# Shaping a nanobody against a nucleotidyltransferase-like protein

A leucine on a strand of the nucleotidyltransferase-like protein from Sulfurirhabdus autotrophica lies beneath an isoleucine and a tryptophan of our starting nanobody. We explore the site around it by making substitutions in the incumbent, the best design so far. Every structure and every change in binding here is computed, not measured.

Target sequence: MRERIAQLAARMIAQDGMQDYSLAKRKAARQLGVNEIHSLPGNREIEQAIRAYQDMYQKNDHLIQLQLLRKAAYSYMRLLEKFNPYLVGPVLNGSASWNSDVNIQLATENVKEVELFLLARKIPYQSAIKRIKVGIEQHEIPVYKLLEDGVVIELAVVSPSFMHAMPKASAGGEALERAKVCQVALLIEQVE

Starting nanobody: QVQLVESVGGLVQPGDSLRLSCAASGPTFRIKIYAWFRQVPGKEREFVSHINKDGETHYADSVEGRFTISRDSAKRTVYLQMNTLAPEDTAAYYCAAGYIDTSNYENVEWYASWGQGTLVTVSS

Backbone model:
Amino acid sequence: MRERIAQLAARMIAQDGMQDYSLAKRKAARQLGVNEIHSLPGNREIEQAIRAYQDMYQKNDHLIQLQLLRKAAYSYMRLLEKFNPYLVGPVLNGSASWNSDVNIQLATENVKEVELFLLARKIPYQSAIKRIKVGIEQHEIPVYKLLEDGVVIELAVVSPSFMHAMPKASAGGEALERAKVCQVALLIEQVE
Amino acid sequence: QVQLVESVGGLVQPGDSLRLSCAASGPTFRIKIYAWFRQVPGKEREFVSHINKDGETHYADSVEGRFTISRDSAKRTVYLQMNTLAPEDTAAYYCAAGYIDTSNYENVEWYASWGQGTLVTVSS
């Protein structure tokens, strides 16, 4: 109950402009039906709740950053369309932060063709190997890392058969596990 | 966003030593490489030294044996120890950070964040 009072009081202060901590917590307690003076949060608890509310408020920039990452992903997926690109991971599912990578899977058997494509277009890349576990099996996936305006774009090259054989993410069958370029375009449009 | 701030440089005599530091702030866990570059007005920015997350270091031929790059992960700080300074070392020195451990560490394009630069003058 103290925590609920602190959260409501913090909203009154941070969002609604109330300046008096004592008034805010008494009003919050009244709205929640609490009459006990001993149940009221201290000023330190209110300050902590204000910081938590402001962290949510600053996370409005999270939606802006997610949109920028999705647009960067879309641009590269369009460029790489011949390699059957799929957006995966935090940028797709919306959990990305401003320090998240853009993860694109290229469904192709021809790893060397991907590298030649980047070279022909003079796109700087760093090659690497990503090791993933599927059950007890460890797989090595060729990866090309690009840097675009401070954003890391990771291109993982997987065979189409391996992509179909990968187990569903435990995060649920309702969410997209991977998205084609047209689905990414729809995600971008829904926010705009 | 990673921000980089270099220490104040200075005016020194030939043969002197000077230590530059570069403090990193923000999501520093993203940083895979640090580098120092330098620039004389009217010329292109020149690679000086590089250190990656594994502690591997590389130097331009012109400074190898005289300059040492190091890092202190706890302080989120990178250093450039410059010994046996000569007039040709006079330049603005820039700290840089990148998010990809690349073999092309001499190319400025691999660095996402840059300091504002600090002037080192070695009198002739």
């Amino acid at each position: 109950m103290r925590e609920r009072i602190a959260q409501l009081a913090a909203r009154m202060i941070a969002q609604d402009g109330m300046q008096d901590y004592s008034l805010a917590k008494r009003k919050a307690a009244r709205q929640l039906g609490v009459n006990e003076i001993h149940s009221l949060p201290g000023n330190r608890e209110i300050e902590q709740a204000i910081r938590a509310y402001q962290d949510m408020y600053q996370k409005n920039d999270h939606l802006i950053q997610l949109q920028l990452l999705r647009k960067a992903a879309y641009s590269y997926m369009r460029l790489l369309e011949k390699f059957n690109p799929y957006l995966v991971g935090p940028v797709l599912n919306g959990s990305a932060s401003w320090n998240s990578d853009v993860n694109i899977q290229l469904a192709t058997e021809n790893v060397k063709e991907v590298e030649l494509f980047l070279l022909a277009r003079k796109i700087p890349y760093q090659s690497a190997i990503k090791r993933i576990k599927v059950g007890i099996e460890q797989h090595e996936i060729p990866v090309y890392k690009l840097l675009e305006d401070g954003v890391v774009i990771e291109l993982a090259v997987v065979s189409p058969s391996f992509m179909h054989a990968m187990p569903k993410a435990s995060a649920g069958g309702e969410a997209l596990e991977r998205a084609k370029v047209c689905q990414v375009a729809l995600l971008i449009e829904q926010v705009e | 966003q990673v921000q980089l701030v270099e220490s104040v440089g200075g005016l020194v005599q030939p043969g002197d030593s000077l230590r530059l530091s570069c403090a990193a702030s923000g999501p520093t866990f993203r940083i895979k490489i640090y580098a120092w570059f330098r620039q004389v007005p009217g010329k292109e920015r020149e690679f000086v030294s590089h250190i990656n997350k594994d502690g591997e270091t590389h130097y331009a031929d012109s400074v190898e044996g005289r300059f040492t790059i190091s890092r202190d992960s706890a302080k989120r700080t990178v250093y450039l120890q410059m010994n046996t300074l000569a007039p040709e070392d006079t330049a603005a020195y820039y700290c840089a950070a990148g998010y990809i451990d690349t073999s092309n560490y001499e190319n400025v394009e691999w660095y996402a964040s840059w300091g504002q630069g600090t002037l080192v003058t070695v009198s002739s």

Numbering is sequential along each chain and follows no antibody scheme. The leucine is target L147, met by binder I100 and W110 in CDR3. That loop also reaches target P124, Q126 and V152, while CDR1 rests against target N99.

## Step 1: R30->Y and E109->V

Predicted affinity for the variant carrying R30->Y and E109->V falls sharply, so the starting design stays. Binder R30 hydrogen-bonds to the backbone of target N99, and binder E109 lies against target P124. The variant cannot be placed reliably, and either substitution could be responsible.

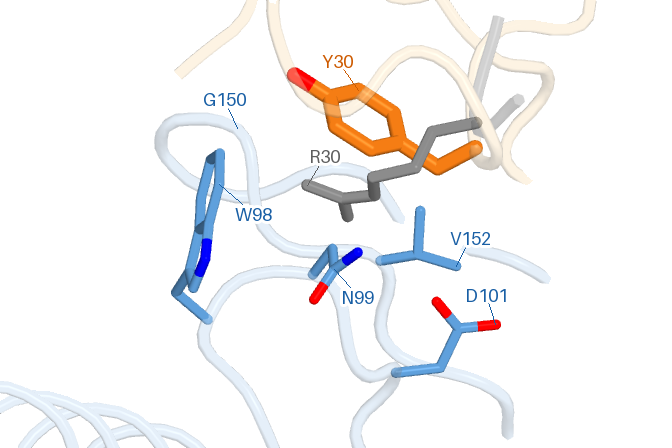
R30->Y laid onto the earlier pose near target W98, N99 and D101, with the old side chain gray, the new one orange and target residues blue. Only one of the repeated predictions is pictured each time, with dashes for its possible hydrogen bonds; the text counts only contacts that most of the models share.

## Step 2: A112->V

A112->V is expected to strengthen binding, and it joins the incumbent. In CDR3, alanine only grazes target L147 and G150, whereas valine settles against both. Its extra methyl groups probably fill a small hydrophobic gap, outweighing the contact that binder I100 loses with target L146.

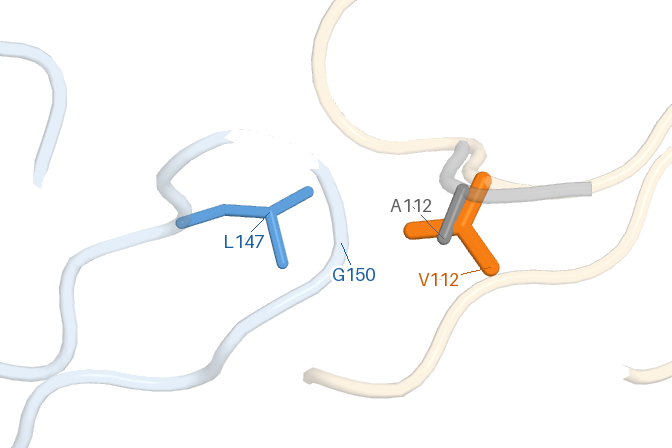
A112->V beside target L147 and G150.

## Step 3: R30->A and Y99->H

When R30->A and Y99->H enter the incumbent, modelled binding is greatly weakened, and both are dropped. In the incumbent, binder R30 forms a salt bridge with target D101 and a hydrogen bond to the backbone of target W98, while binder Y99 touches target V152. No trustworthy pose emerges for the variant. Both pairs that remove the arginine fare badly, which suggests that it matters, though neither isolates it.

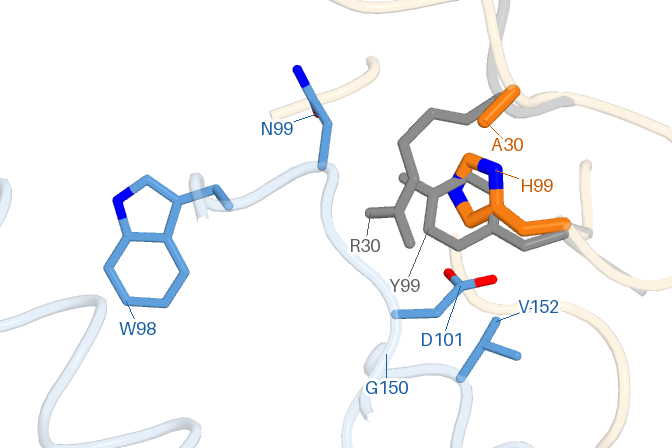
R30->A and Y99->H laid onto the earlier pose near target W98, N99, D101 and V152.

## Step 4: T102->V

T102->V is predicted to favor complex formation and is kept. In CDR3, threonine hydrogen-bonds to target Q126, while the similarly shaped valine nestles against it. Burying a hydroxyl means stripping away its water, and this bond may not repay that cost. Contact with target L147 also passes from binder I100 to W110.

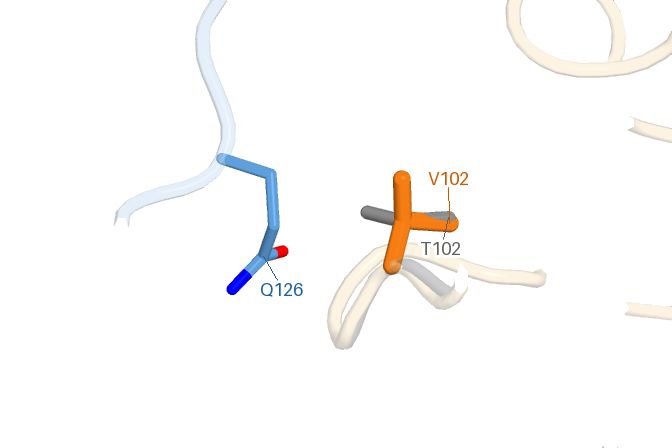
T102->V beside target Q126, with the old binder laid onto the new pose.

## Step 5: F29->I and V102->T

The pair F29->I and V102->T underperforms the incumbent in the prediction and is discarded. In CDR1, phenylalanine brushes target Q19, and isoleucine finds no lasting partner. Threonine regains its hydrogen bond to target Q126, yet since this undoes step 4, it is a plausible source of the loss.

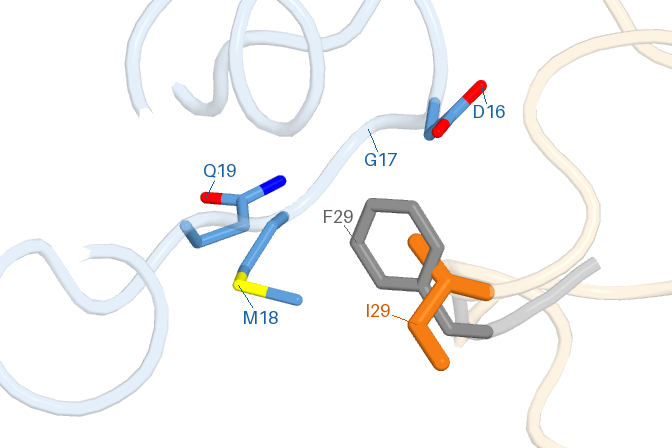
F29->I near target D16, G17, M18 and Q19.

## Step 6: F29->G

Predicted affinity for the F29->G variant stays about the same, and the incumbent stands. A faint touch on target Q19 gives way to a hydrogen bond between the backbones of the glycine and target D16. Binder R30 also gains one to the backbone of target W98. The aromatic ring appears dispensable.

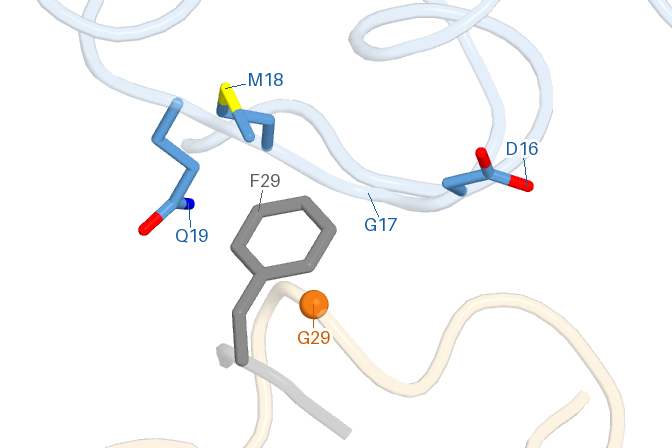
F29->G near target D16, G17, M18 and Q19.

## Step 7: D101->N

D101->N in the binder is expected to leave binding essentially unchanged and is not adopted. Both aspartate and asparagine merely skim target Q126, so the charge at this CDR3 position probably matters little.

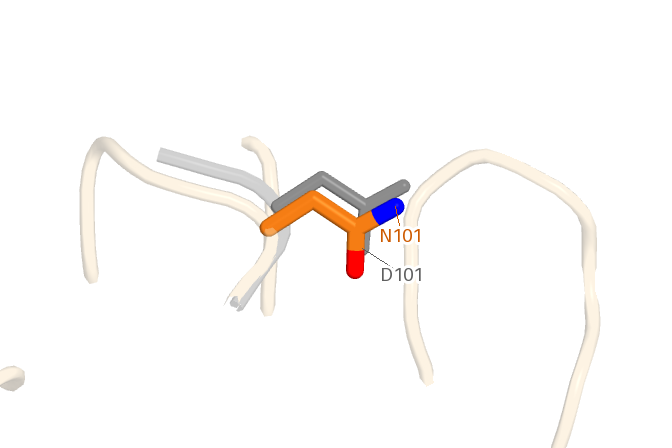
Binder D101->N, with no target residue close enough to draw.

## Step 8: S103->D and E109->Q

With S103->D and E109->Q introduced, modelled binding improves, and both CDR3 substitutions are carried forward. Aspartate keeps the serine's backbone hydrogen bond to target Q126, adding a side-chain bond and closer packing. Binder E109 by now only grazes target L147, whereas glutamine lies against target P124. Either gain could explain the result.

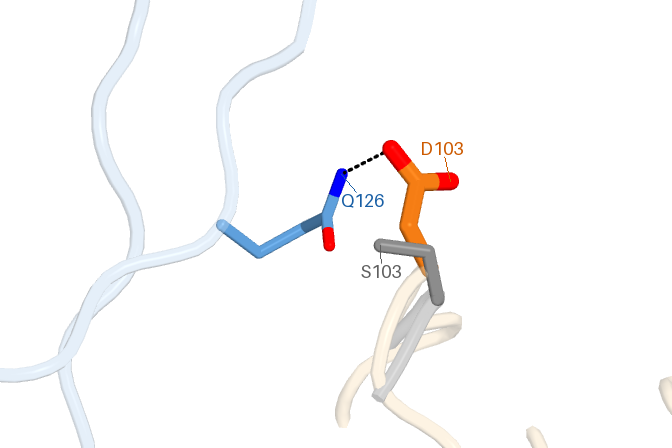
S103->D beside target Q126.

## Step 9: F29->R

F29->R roughly matches the incumbent in computed binding and is set aside. In the current model, binder F29 rests on target D16, G17 and M18. Arginine keeps only M18 and brings its positive charge near target K27. Both changes look unfavorable, so the contacts do not explain the tie.

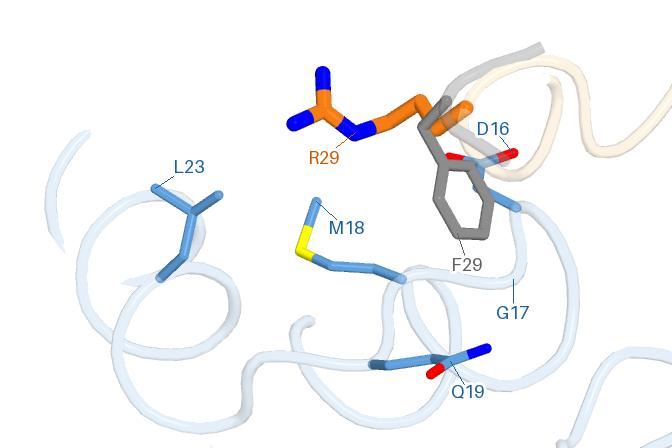
F29->R near target D16, G17, M18, Q19 and L23.

## Step 10: V112->I

V112->I is predicted to disfavor complex formation, so valine stays. Isoleucine retains the contact with target L147 and adds target G150, but more contact need not mean a better fit. Since valine also beats alanine, the space may suit an intermediate size.

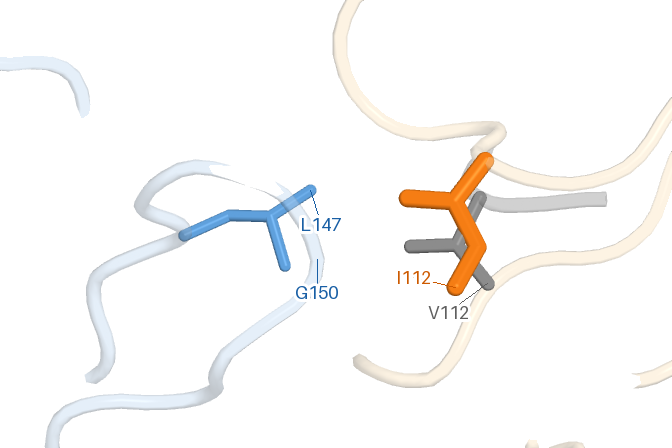
V112->I beside target L147 and G150.

## Step 11: I33->M

Predicted affinity for the I33->M variant holds about level, and the incumbent remains. Neither side chain at this CDR1 position touches the target consistently, which probably explains the indifference.

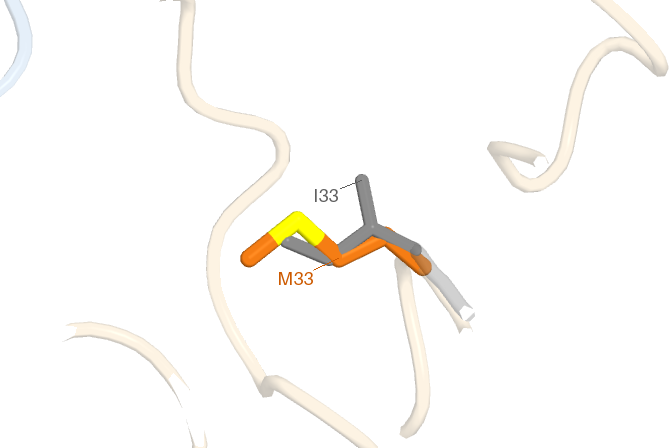
I33->M, with no target residue close enough to draw.

## Step 12: E56->S

E56->S is expected to make little difference to binding and is not kept. It removes a negative charge from CDR2, but neither glutamate nor serine has a regular partner on the target.

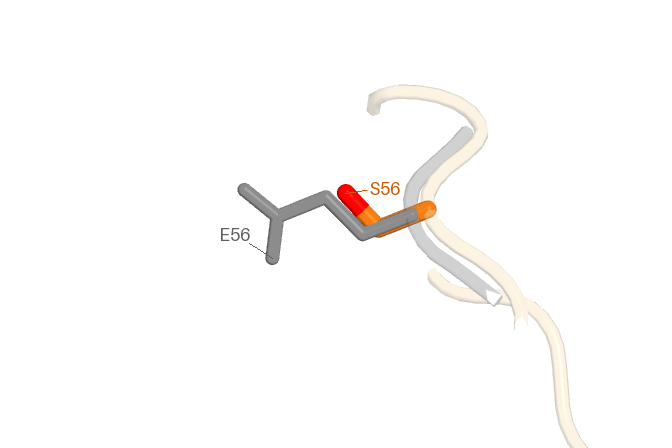
E56->S, with no target residue near enough to show.

## Step 13: V112->K

When V112->K enters the incumbent, modelled binding is severely weakened, and valine is retained. Lysine meets target G150 instead of L147. Binder I100 picks up that leucine, but binder Y99 loses target V152. A long, charged side chain probably suits this small hydrophobic space poorly and disturbs its neighbors.

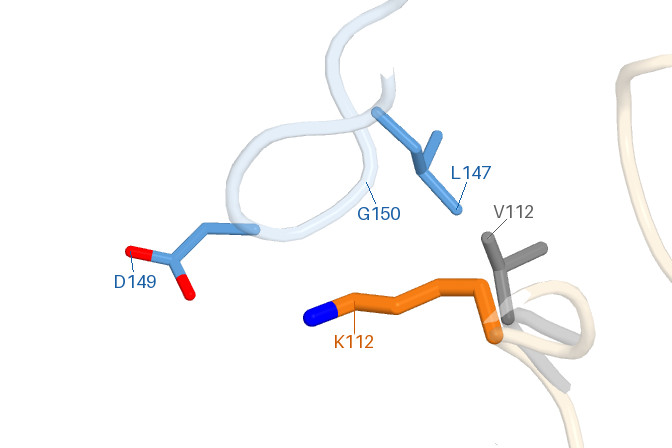
V112->K beside target L147, D149 and G150.

## Step 14: Y99->P and N107->H

The pair Y99->P and N107->H about equals the incumbent in the prediction and is left behind. In CDR3, proline keeps the tyrosine's contact with target V152 and adds L147, while position 107 has no stable contact either way. Binder V112 gains target G150, and binder F29 loses target G17 and M18. These shifts may cancel.

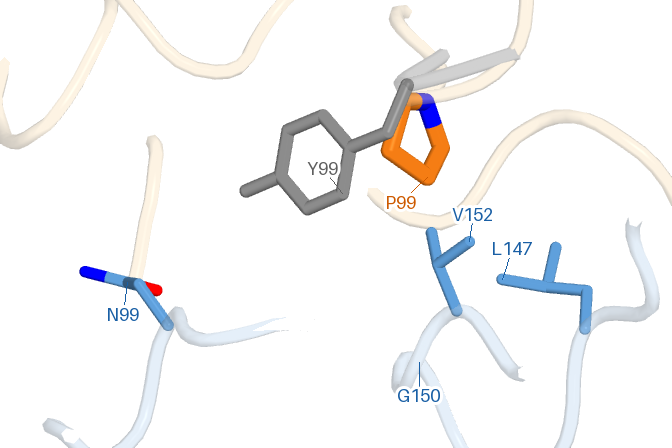
Binder Y99->P near target N99, L147, G150 and V152.

## Step 15: F29->V

F29->V is predicted to leave complex formation largely unaffected, so phenylalanine stays. Valine gives up the contacts with target D16, G17 and M18, while binder R30 gains a hydrogen bond to the backbone of target W98. As with glycine and arginine, losing the ring seems to cost little.

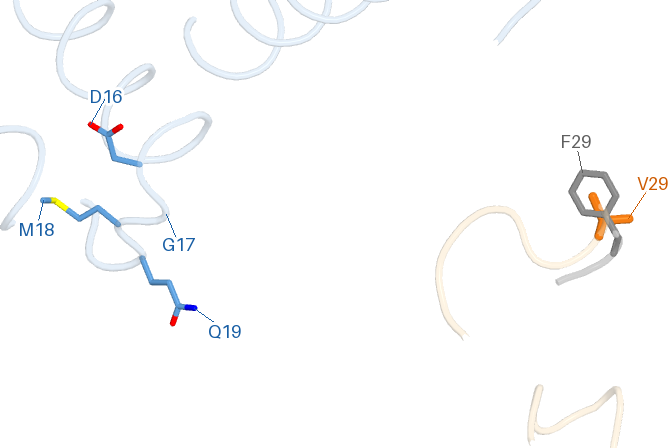
F29->V near target D16, G17, M18 and Q19.

## Step 16: Q109->D

Predicted affinity for the Q109->D variant goes down, and glutamine is kept. Glutamine lies against target P124, whereas aspartate only brushes target L147. Being one carbon shorter, it probably cannot reach the proline, though its charge may also contribute.

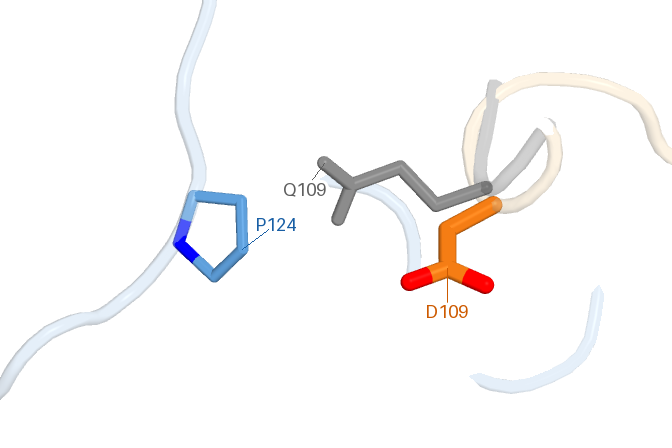
Q109->D beside target P124.

## Step 17: F29->Y and Q109->N

F29->Y with Q109->N is expected to weaken binding, and neither is adopted. Tyrosine leaves target D16, G17 and M18 for a light touch on target N99. Asparagine, like aspartate, loses target P124 and grazes L147. Because asparagine is neutral, this hints that length matters at binder position 109, although the tyrosine could share the blame.

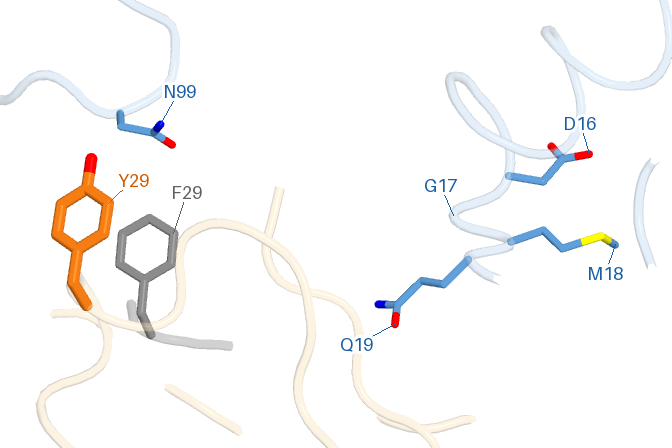
F29->Y near target D16, G17, M18, Q19 and N99.

## The resulting design

The best design overall is the incumbent from step 8: QVQLVESVGGLVQPGDSLRLSCAASGPTFRIKIYAWFRQVPGKEREFVSHINKDGETHYADSVEGRFTISRDSAKRTVYLQMNTLAPEDTAAYYCAAGYIDVDNYENVQWYVSWGQGTLVTVSS

It carries T102->V, S103->D, E109->Q and A112->V, all in CDR3. Its predicted binding is far better than the starting nanobody's, with moderate confidence in the modelled interface.

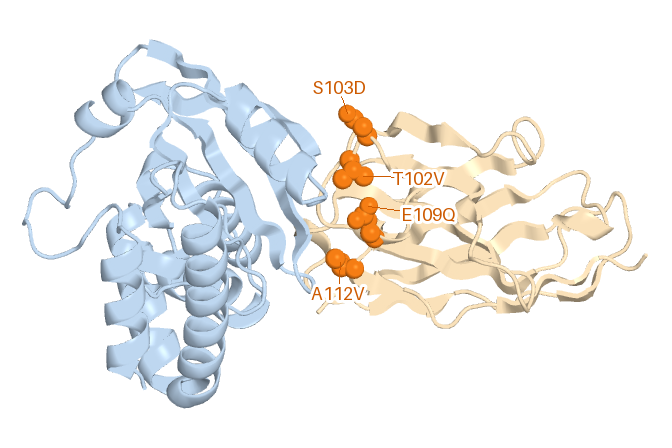
The whole final complex, with the target pale blue, the binder pale orange and the side chains that differ from the start as orange spheres.

## What this target wants

The predictions favor a largely hydrophobic CDR3 surface over the target's strands. Binder I100 covers target Q126, K145 and V152, and binder W110 covers target P124, Y125 and L147, though neither is tested by substitution. Valine is preferred at binder position 112, against target L147, and at position 102, against target Q126. Polar residues complete the surface: aspartate at 103 hydrogen-bonds to Q126 and glutamine at 109 reaches P124, a gain seen only as a pair.

In CDR1, R30 seems worth keeping for its bonds to target N99 and D101, although that evidence also comes from paired substitutions. Binder position 29 accepts varied side chains, and positions 33, 56 and 101 tolerate the replacements tried. The predictions argue against alanine, isoleucine and especially lysine at binder position 112, a return to threonine at 102, and a shortened side chain at 109.